Substitutions in a nanobody against a RelE/StbE-family mRNA interferase toxin

The target was a type II toxin-antitoxin system mRNA interferase toxin of the RelE/StbE family, from the Terrabacteria group; the sequence used may be one domain of it. Toxins of this family act by cutting messenger RNA. The binder was a nanobody of 113 residues. Structures and binding outcomes alike were computed from modelled complexes of the two proteins, and none was measured.

Target sequence: MPSYRSFVFTDTFLDSYTSRDFSAADRARFKRALRLLDEDERHPSLRLHQLQGPLAGVWSVSASDVLRITFERLDGGRKLLGVCSRHYDR
Starting nanobody sequence: DVQLQASGGGSVQAGGSLRLSCVASQNISSFRYMGWYRQVPGSQRERVALIVPEIEFYAGSVEGRFTISRDNAKNSIYLQMNNLKPEDSAVYYCRARLRGIYWGQGTQVTVSS

Predicted starting complex, target first:
Amino acid sequence: MPSYRSFVFTDTFLDSYTSRDFSAADRARFKRALRLLDEDERHPSLRLHQLQGPLAGVWSVSASDVLRITFERLDGGRKLLGVCSRHYDR
Amino acid sequence: DVQLQASGGGSVQAGGSLRLSCVASQNISSFRYMGWYRQVPGSQRERVALIVPEIEFYAGSVEGRFTISRDNAKNSIYLQMNNLKPEDSAVYYCRARLRGIYWGQGTQVTVSS
Repeated sequence: MPSYRSFVFTDTFLDSYTSRDFSAADRARFKRALRLLDEDERHPSLRLHQLQGPLAGVWSVSASDVLRITFERLDGGRKLLGVCSRHYDR
Repeated sequence: DVQLQASGGGSVQAGGSLRLSCVASQNISSFRYMGWYRQVPGSQRERVALIVPEIEFYAGSVEGRFTISRDNAKNSIYLQMNNLKPEDSAVYYCRARLRGIYWGQGTQVTVSS
């Protein structure tokens, strides 16, 4: 059973994850991305990268072509979860 | 307005079990997420367990020992606490997220060595 021990959950993250803007299918994609991130953040499908500019220090992973989860790194390899979002490229 | 009533606390010897209950004044299936928190004097409340759509989460210190569950018919969530340790002694609160954040009254858990 996945334990999600590496994550610190925030109300901001939980509010975004449970937002009505996301379907049950979207949440299943977020759930899969969280499982992968907890197991191996280097999994290729996650496309792990650090954000730039004002969000320096914030990391992003993909849950789909347009779905993202952000986090910040904490001591001991833990991850402070940020938000679930939809991201559209120009 | 949401009211939450937490109960089931008490005193128990180390290794024992307790089951906490939290009854909501309205249908819990409409809540975005719920959870259990605990607080010792002089510290901030800490999250112990969460229940969200499709996922349950636990603090590492209680994983494998505590189980959160939901019974929509009784408008209740539960925290089954097994193999209790003295460091689990705290006031336990249930919390729910709908539009706002709602807290139940605390229920004291005391674990003697």

Residues are numbered sequentially along each chain, not by an antibody scheme. In the starting model, the nanobody sat on a target face built from helix residues, including D11, L14, D15, Y17, R27 and K31, and loop residues, including Y4, R5 and F9. This face offers acidic, greasy and basic patches.

The binder's arginines met the acidic patch: R95 and R97 in CDR3 formed salt bridges with target D11 and D15, framework R47 paired with D11, and R32 in CDR1 hydrogen-bonded to the D15 backbone and to T18. Binder Y33 packed on L14 and D15 and hydrogen-bonded to D15. In CDR2, L50 covered L14, I55 lay on Y17 and K31, F57 lay on Y4 and F9, and E54 paired with R27. Framework E63 paired with R5. Each step below changed the running best, meaning the best design so far.

Step 1. V52->A/I101->Y — predicted call: better. In CDR2, V52 had made only marginal contact with target L14 and Y17, and A52 made no steady contact. In CDR3, I101 had grazed target D11, whereas Y101 packed on D11 and hydrogen-bonded to D15. Tyrosine's polar hydroxyl, which isoleucine lacks, probably suited this acidic patch, though the effect of V52->A was not isolated. Both substitutions were carried forward.

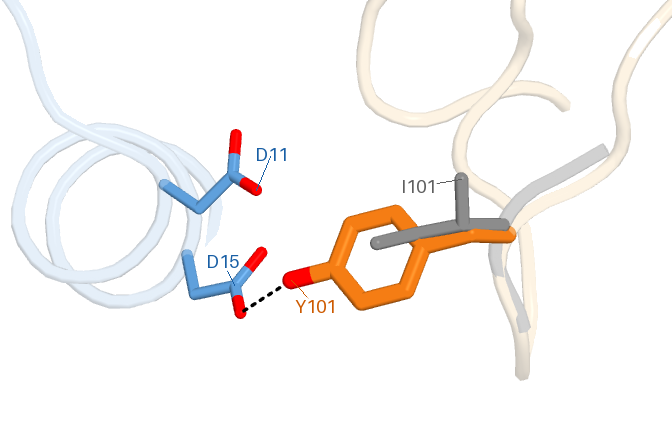
Close-up of I101->Y with target residues D11 and D15; the old side chain is gray, the new one orange and the target's residues blue. Throughout, dashed lines are the polar contacts of just the one model drawn; a bond that most other predictions lack is treated as absent in the text.

Step 2. Y33->H/A52->F is worth a look, because it was predicted to impair binding to the target. In CDR1, H33 kept the hydrogen bond to target D15 and the packing on L14, but lost the packing on D15 that Y33 had provided. In CDR2, F52 gained packing on F9, L14 and Y17, where A52 had touched nothing steadily. The contacts do not explain the result: the added aromatic surface brought no predicted gain. The running best was unchanged.

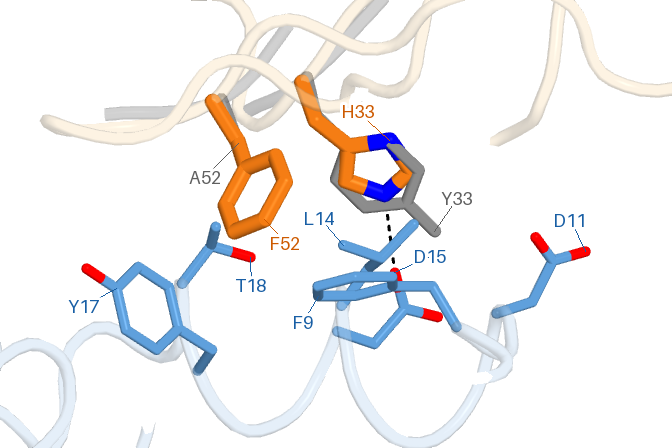
Close-up of Y33->H and A52->F with target residues F9, D11, L14, D15, Y17 and T18.

Step 3. Following R97->T/Y101->L, predicted binding to the target was greatly reduced. Both residues lie in CDR3 against the acidic patch. R97 had held a salt bridge with target D15, which T97 only grazed. Y101 had packed on D11 and hydrogen-bonded to D15, while L101 made no steady contact. Binder R47 also lost its salt bridge with D11, although Y33 gained hydrogen bonds there. The likely reason is that neither uncharged threonine nor nonpolar leucine could replace the lost polar contacts. Neither substitution was kept.

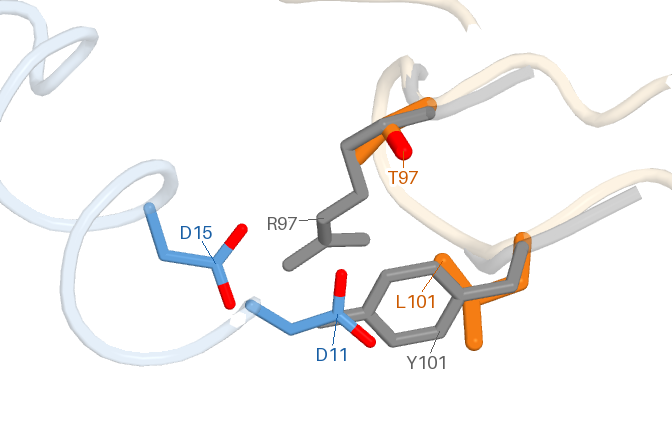
Close-up of Y101->L and R97->T with target residues D11 and D15.

Step 4. R32->T/L50->H, compared with the running best, was predicted to reduce affinity for the target. In CDR1, R32 had hydrogen-bonded to the backbone of target D15 and to T18, and T32 kept only a marginal contact with T18. In CDR2, H50 still packed on L14, as L50 had. Threonine's short, uncharged side chain was probably a poor stand-in for arginine, but the share owed to L50->H is unknown. The running best stood.

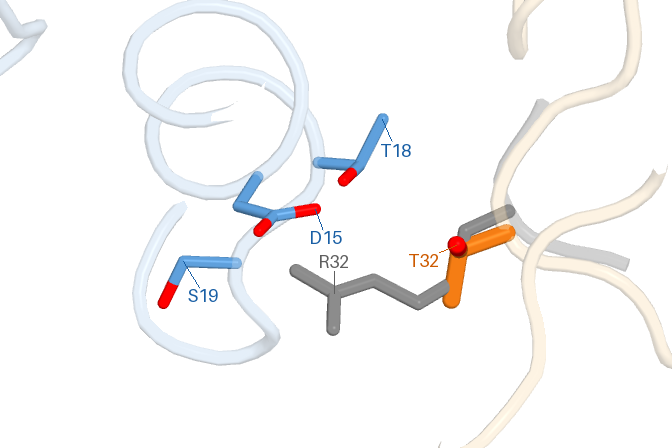
Close-up of R32->T with target residues D15, T18 and S19.

Step 5. So, the F57->L/R95->H variant versus the running best: the variant was predicted to bind weaker. In CDR2, F57 had packed on target F9, and L57 packed on both Y4 and F9. In CDR3, R95 had formed a salt bridge with D11, which H95 merely brushed. Binder I55 also lost its packing on F9. The missing charge pair is the more visible loss, though the two substitutions were not separated. Both were dropped.

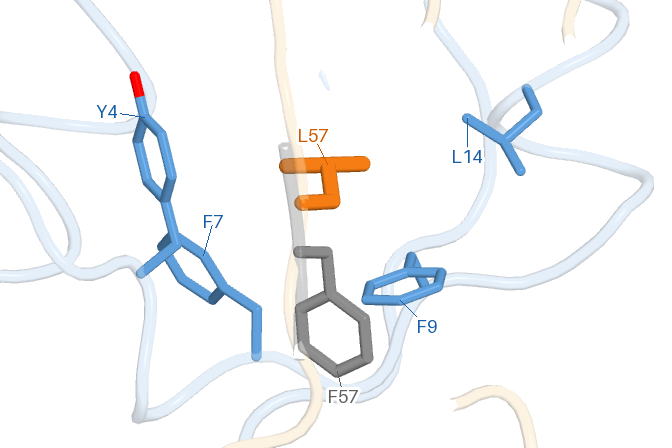
Close-up of F57->L with target residues Y4, F7, F9 and L14.

Step 6. Relative to the running best, Y33->R/R97->Q greatly weakened the predicted association with the target. Y33 had packed on target L14 and D15 and hydrogen-bonded to D15, and R97 had formed a salt bridge with D15. The model did not settle on a reliable placement for the variant, so its new contacts cannot be read. Neutral glutamine cannot form the salt bridge that R97 made, which may be part of the reason. The running best stayed in place.

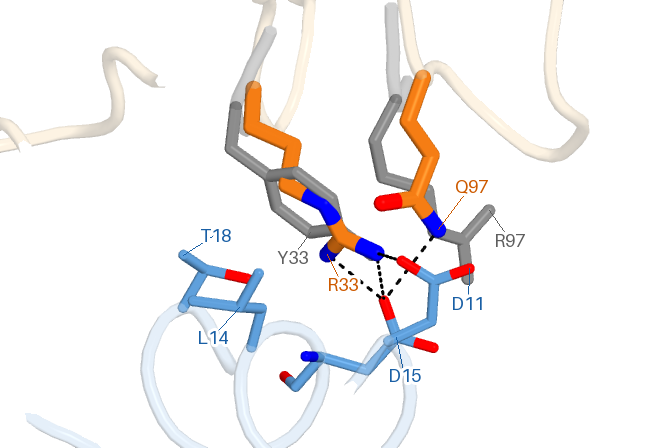
Close-up of Y33->R and R97->Q with target residues D11, L14, D15 and T18.

Step 7. R32->T/Y101->W — predicted call: worse. T32 packed on target T18 but made neither of the hydrogen bonds that R32 had made, to T18 and to the D15 backbone. W101 kept the packing on D11 and lost Y101's hydrogen bond to D15. Binder E54 gained a salt bridge with R27, and F57 gained packing on Y4 and L14. The new contacts apparently did not make up for the polar ones lost around D15. Neither substitution was carried forward.

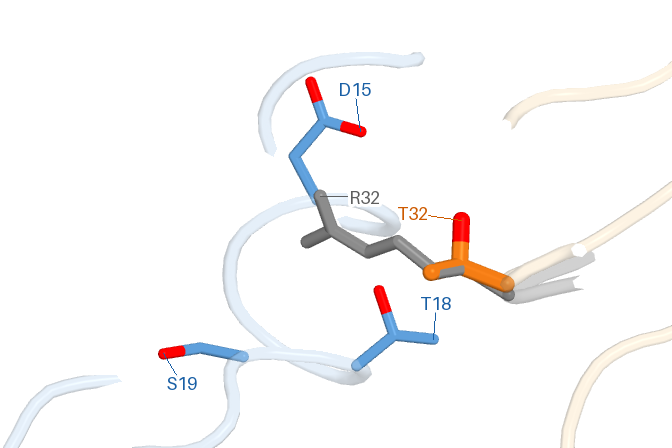
Close-up of R32->T with target residues D15, T18 and S19.

Step 8. R32->N/R95->Y is worth a look, because it was predicted to impair binding to the target severely. N32 still packed on target T18, without R32's hydrogen bonds. Y95 hydrogen-bonded to D11 in place of R95's salt bridge, and binder Y101 lost its hydrogen bond to D15. Two positive charges had been removed from beside an acidic patch, a plausible reason for the size of the drop. The running best was retained.

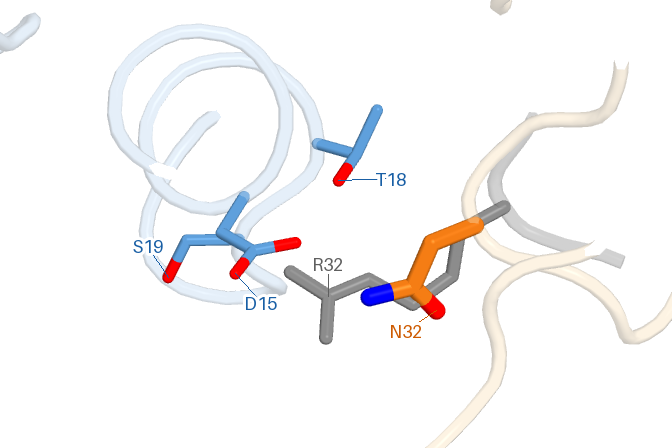
Close-up of R32->N with target residues D15, T18 and S19.

Step 9. Following Y33->F/P53->R, predicted binding to the target was enhanced. F33 kept Y33's packing on target L14 and D15 but gave up the hydrogen bond to D15. In CDR2, P53 had made a backbone hydrogen bond to Y17; R53 instead packed on T18 and R27, despite the like charge of R27. Binder E54 gained a hydrogen bond to Y17 and packing on R27, and L50 gained packing on F9. The longer arginine side chain probably allowed more contact, though the pair was not separated. Both substitutions joined the running best.

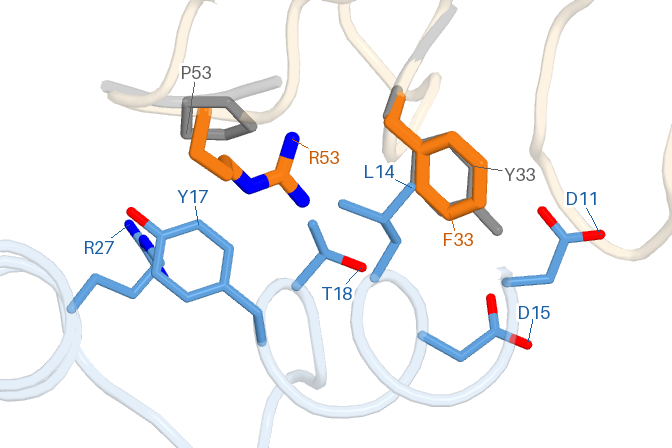
Close-up of Y33->F and P53->R with target residues D11, L14, D15, Y17, T18 and R27.

Step 10. R53->H/I55->V, compared with the running best, was predicted to reduce affinity for the target sharply. H53 still packed on target T18 and R27. V55 kept I55's packing on Y17 and gained K31, but lost F9. Elsewhere, F33 lost D15, L50 lost F9, and E54 lost its hydrogen bond to Y17. Valine's smaller side chain may have filled the greasy patch less well. Neither substitution was kept.

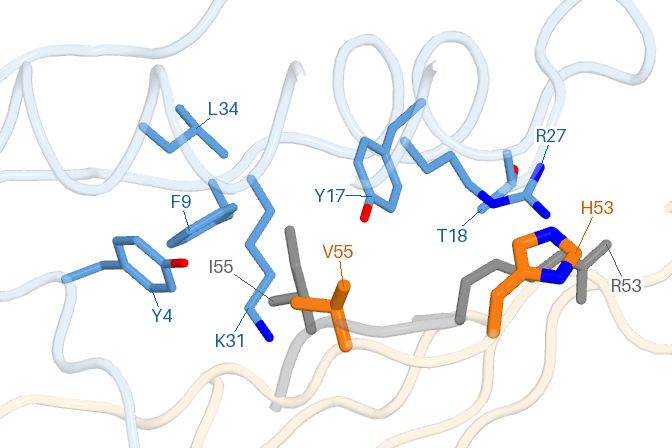
Close-up of I55->V and R53->H with target residues Y4, F9, Y17, T18, R27, K31 and L34.

Step 11. So, the R32->G/F57->S variant versus the running best: the variant was predicted to bind much weaker. R32 had hydrogen-bonded to target T18 and the D15 backbone, and F57 had packed on Y4 and F9. No trustworthy placement emerged for the variant, so no new contacts can be described. Glycine has no side chain to make R32's contacts, and serine is small and polar where phenylalanine had met aromatic residues; either could have contributed. The running best was unchanged.

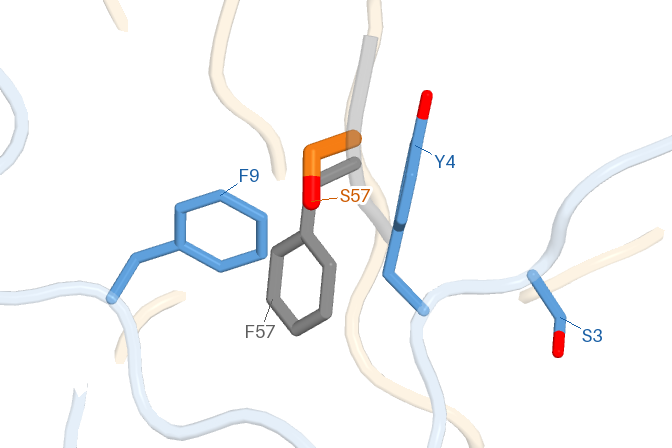
Close-up of F57->S, with the variant laid onto the earlier design's pose, and target residues S3, Y4 and F9.

Step 12. Relative to the running best, A52->W/E54->Y greatly weakened the predicted association with the target. A52 had made only marginal contacts with target L14, Y17 and T18. E54 had formed a salt bridge with R27, a hydrogen bond to Y17 and a backbone hydrogen bond to K31. The variant's placement was too uncertain to interpret. Tyrosine lacks the negative charge that had paired with R27, a possible reason, but the bulky W52 could also have mattered. Both substitutions were dropped.

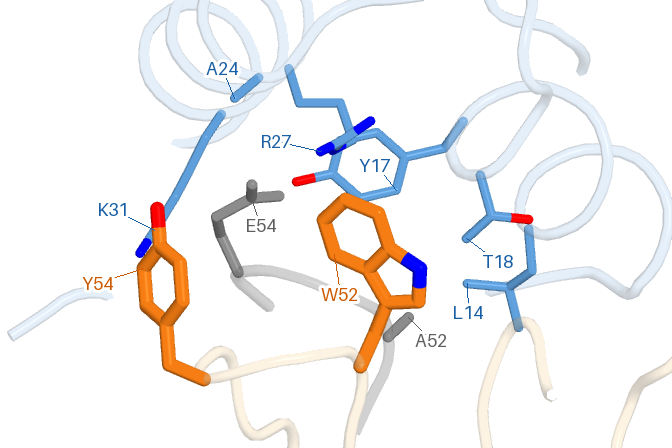
Close-up of E54->Y and A52->W, with the variant laid onto the earlier design's pose, and target residues L14, Y17, T18, A24, R27 and K31.

Step 13. F33->V/R95->N — predicted call: much worse. F33 had packed on target L14 and D15, and R95 had held its salt bridge with D11. The modelled position of the variant was unreliable, leaving its contacts unknown. Asparagine carries no charge to pair with D11, and valine offers less surface than phenylalanine, so either loss may have counted. The running best stood.

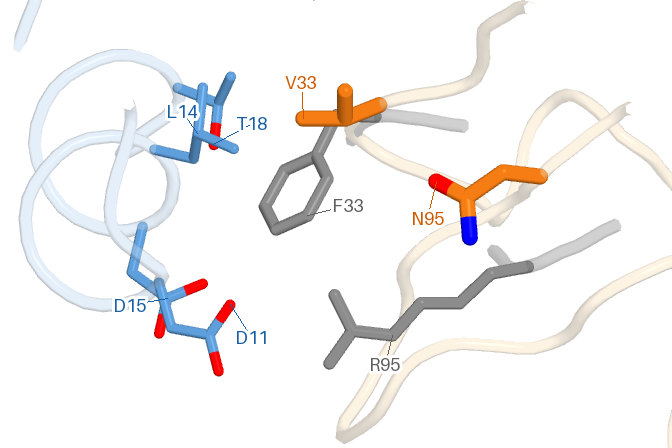
Close-up of F33->V and R95->N with target residues D11, L14, D15 and T18.

Step 14. A52->F/Y101->T is worth a look, because it was predicted to impair binding to the target. F52 packed on target F9, L14 and Y17, far more than A52 had touched. T101 only skimmed D11, losing Y101's packing there and its hydrogen bond to D15. Binder F33 also lost D15, and E54 lost its hydrogen bond to Y17 and packing on R27. The smaller threonine probably could not cover what tyrosine had. Neither substitution was carried forward.

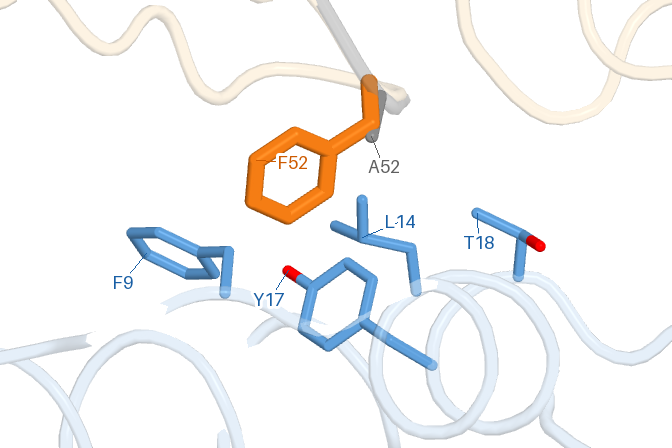
Close-up of A52->F with target residues F9, L14, Y17 and T18.

Step 15. Following I55->R/F57->V, predicted binding to the target was greatly reduced. Both CDR2 residues had faced the target's aromatic patch, I55 on F9 and Y17, F57 on Y4 and F9. The variant had no dependable placement from which to read new contacts. Placing a charged arginine where a greasy isoleucine had sat is a plausible cause, but valine's loss of aromatic surface came with it. The running best was retained.

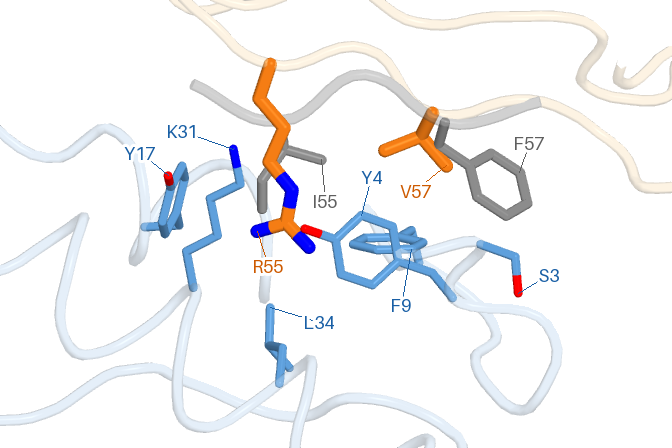
Close-up of I55->R and F57->V, with the variant laid onto the earlier design's pose, and target residues S3, Y4, F9, Y17, K31 and L34.

Step 16. S30->G/F57->W, compared with the running best, was predicted to enhance affinity for the target. In CDR1, neither S30 nor G30 made a steady contact. In CDR2, W57 packed on target Y4 and F9, just as F57 had. The listed contacts therefore do not explain the gain; tryptophan's larger aromatic surface may have helped, but S30->G was not tested apart from it. Both substitutions joined the running best.

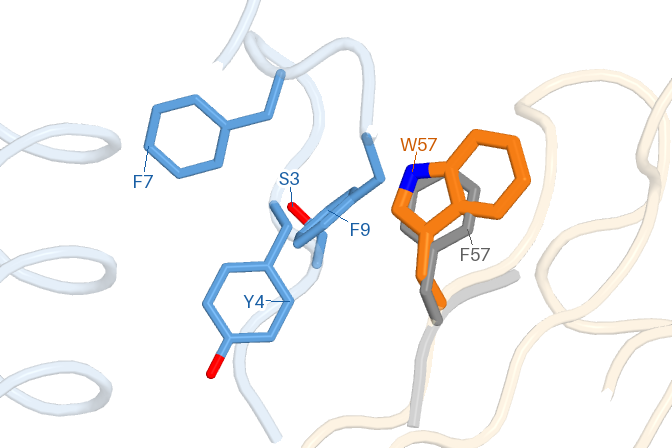
Close-up of F57->W with target residues S3, Y4, F7 and F9.

Step 17. So, the R32->P/F33->L variant versus the running best: the variant was predicted to bind much weaker. P32 still packed on target T18 but lost R32's hydrogen bonds to T18 and the D15 backbone. L33 kept F33's packing on L14 and lost D15. Binder L50 and I55 both came away from F9, while R53 gained a hydrogen bond to the T18 backbone. Proline's lack of a polar side chain probably contributed. Neither substitution was kept.

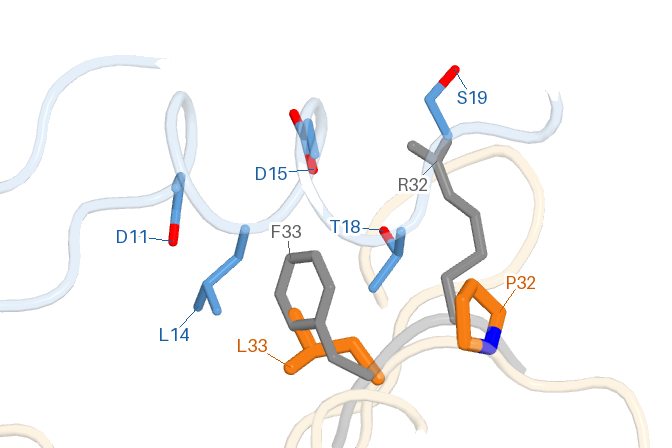
Close-up of R32->P and F33->L with target residues D11, L14, D15, T18 and S19.

Step 18. Relative to the running best, F33->V/R97->H greatly weakened the predicted association with the target. The nanobody moved to a different pose. V33 now packed on target T10 rather than L14 and D15. H97 packed on T12 and G82 and hydrogen-bonded to both, in place of R97's salt bridge with D15. Losing that charge pair may have loosened the original arrangement, but F33->V could equally have played a part. The running best stayed in place.

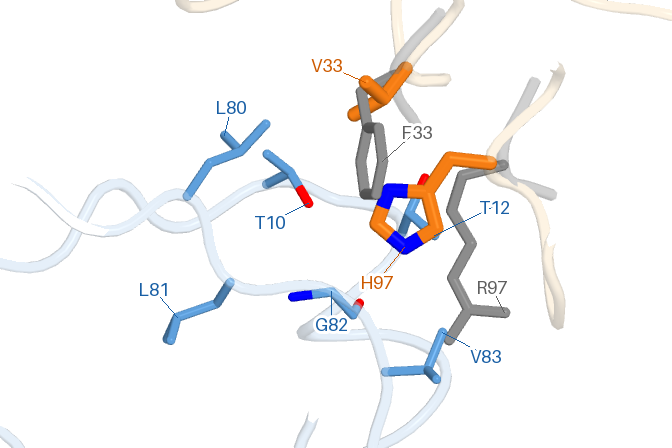
Close-up of F33->V and R97->H, with the old binder laid onto the new pose, and target residues T10, T12, L80, L81, G82 and V83.

Step 19. A52->L/R95->Y — predicted call: much worse. L52 packed on target F9, L14, Y17 and T18, where A52 had made only marginal contacts. Y95 made no steady contact, so R95's salt bridge with D11 was gone. Binder F33 lost D15, and both L50 and I55 lost F9. The missing charge pair probably outweighed the added greasy contact. Neither substitution was carried forward.

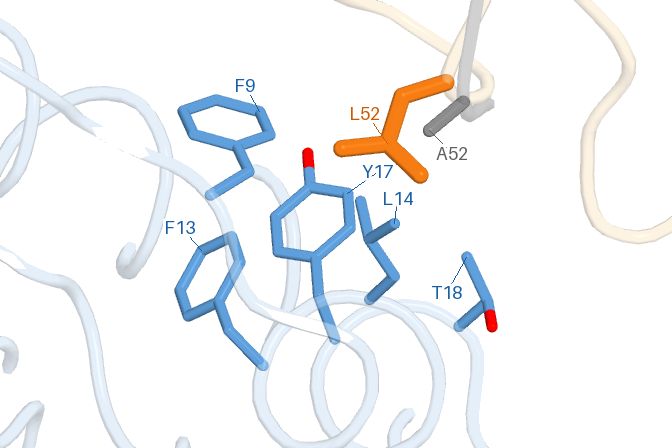
Close-up of A52->L with target residues F9, F13, L14, Y17 and T18.

The overall best was therefore the design from step 16, which carried S30->G, Y33->F, V52->A, P53->R, F57->W and I101->Y relative to the start. It was predicted to bind far better than the starting design, with a confidently modelled interface.

Final nanobody sequence: DVQLQASGGGSVQAGGSLRLSCVASQNISGFRFMGWYRQVPGSQRERVALIAREIEWYAGSVEGRFTISRDNAKNSIYLQMNNLKPEDSAVYYCRARLRGYYWGQGTQVTVSS

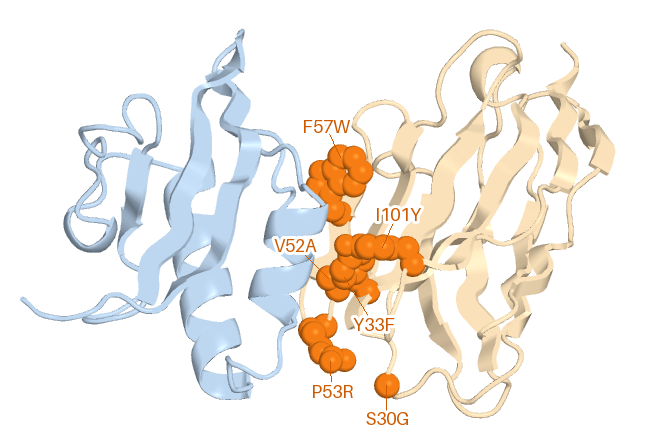
The whole final complex, with the target in pale blue, the binder in pale orange and the side chains that differ from the start as orange spheres.

What this target wants from a binder, as far as the predictions go, is positive charge against D11 and D15. They favor keeping arginine at binder positions 32, 95 and 97: every replacement tried there fell in a weaker design, though always alongside a second change. R47 also met D11, but was never varied. At 101, tyrosine is favored for pairing contact with D11 and a hydrogen bond to D15; leucine, tryptophan and threonine all appeared in weaker variants.

Over the greasy patch, the predictions favor an aromatic residue at 33, with phenylalanine in the best design, and a large aromatic at 57, where tryptophan was in the best design and leucine, serine and valine were in weaker ones. Isoleucine is favored at 55 over valine or arginine. L50 covered F9 and L14, and its one replacement, histidine, came with the loss of R32.

Toward the basic patch, E54 suits R27, and the one variant without it fared much worse. Arginine at 53 accompanied a gain despite sitting near R27, and histidine there did not hold it. E63, which paired with R5, was not tested.

The predictions advise against giving up the arginines that face D11 and D15, and against judging a substitution by added contact alone. Phenylalanine and leucine at 52 packed on more of the target than alanine, yet every design carrying them was predicted to be weaker. Because substitutions came in pairs, these preferences remain provisional for each single position.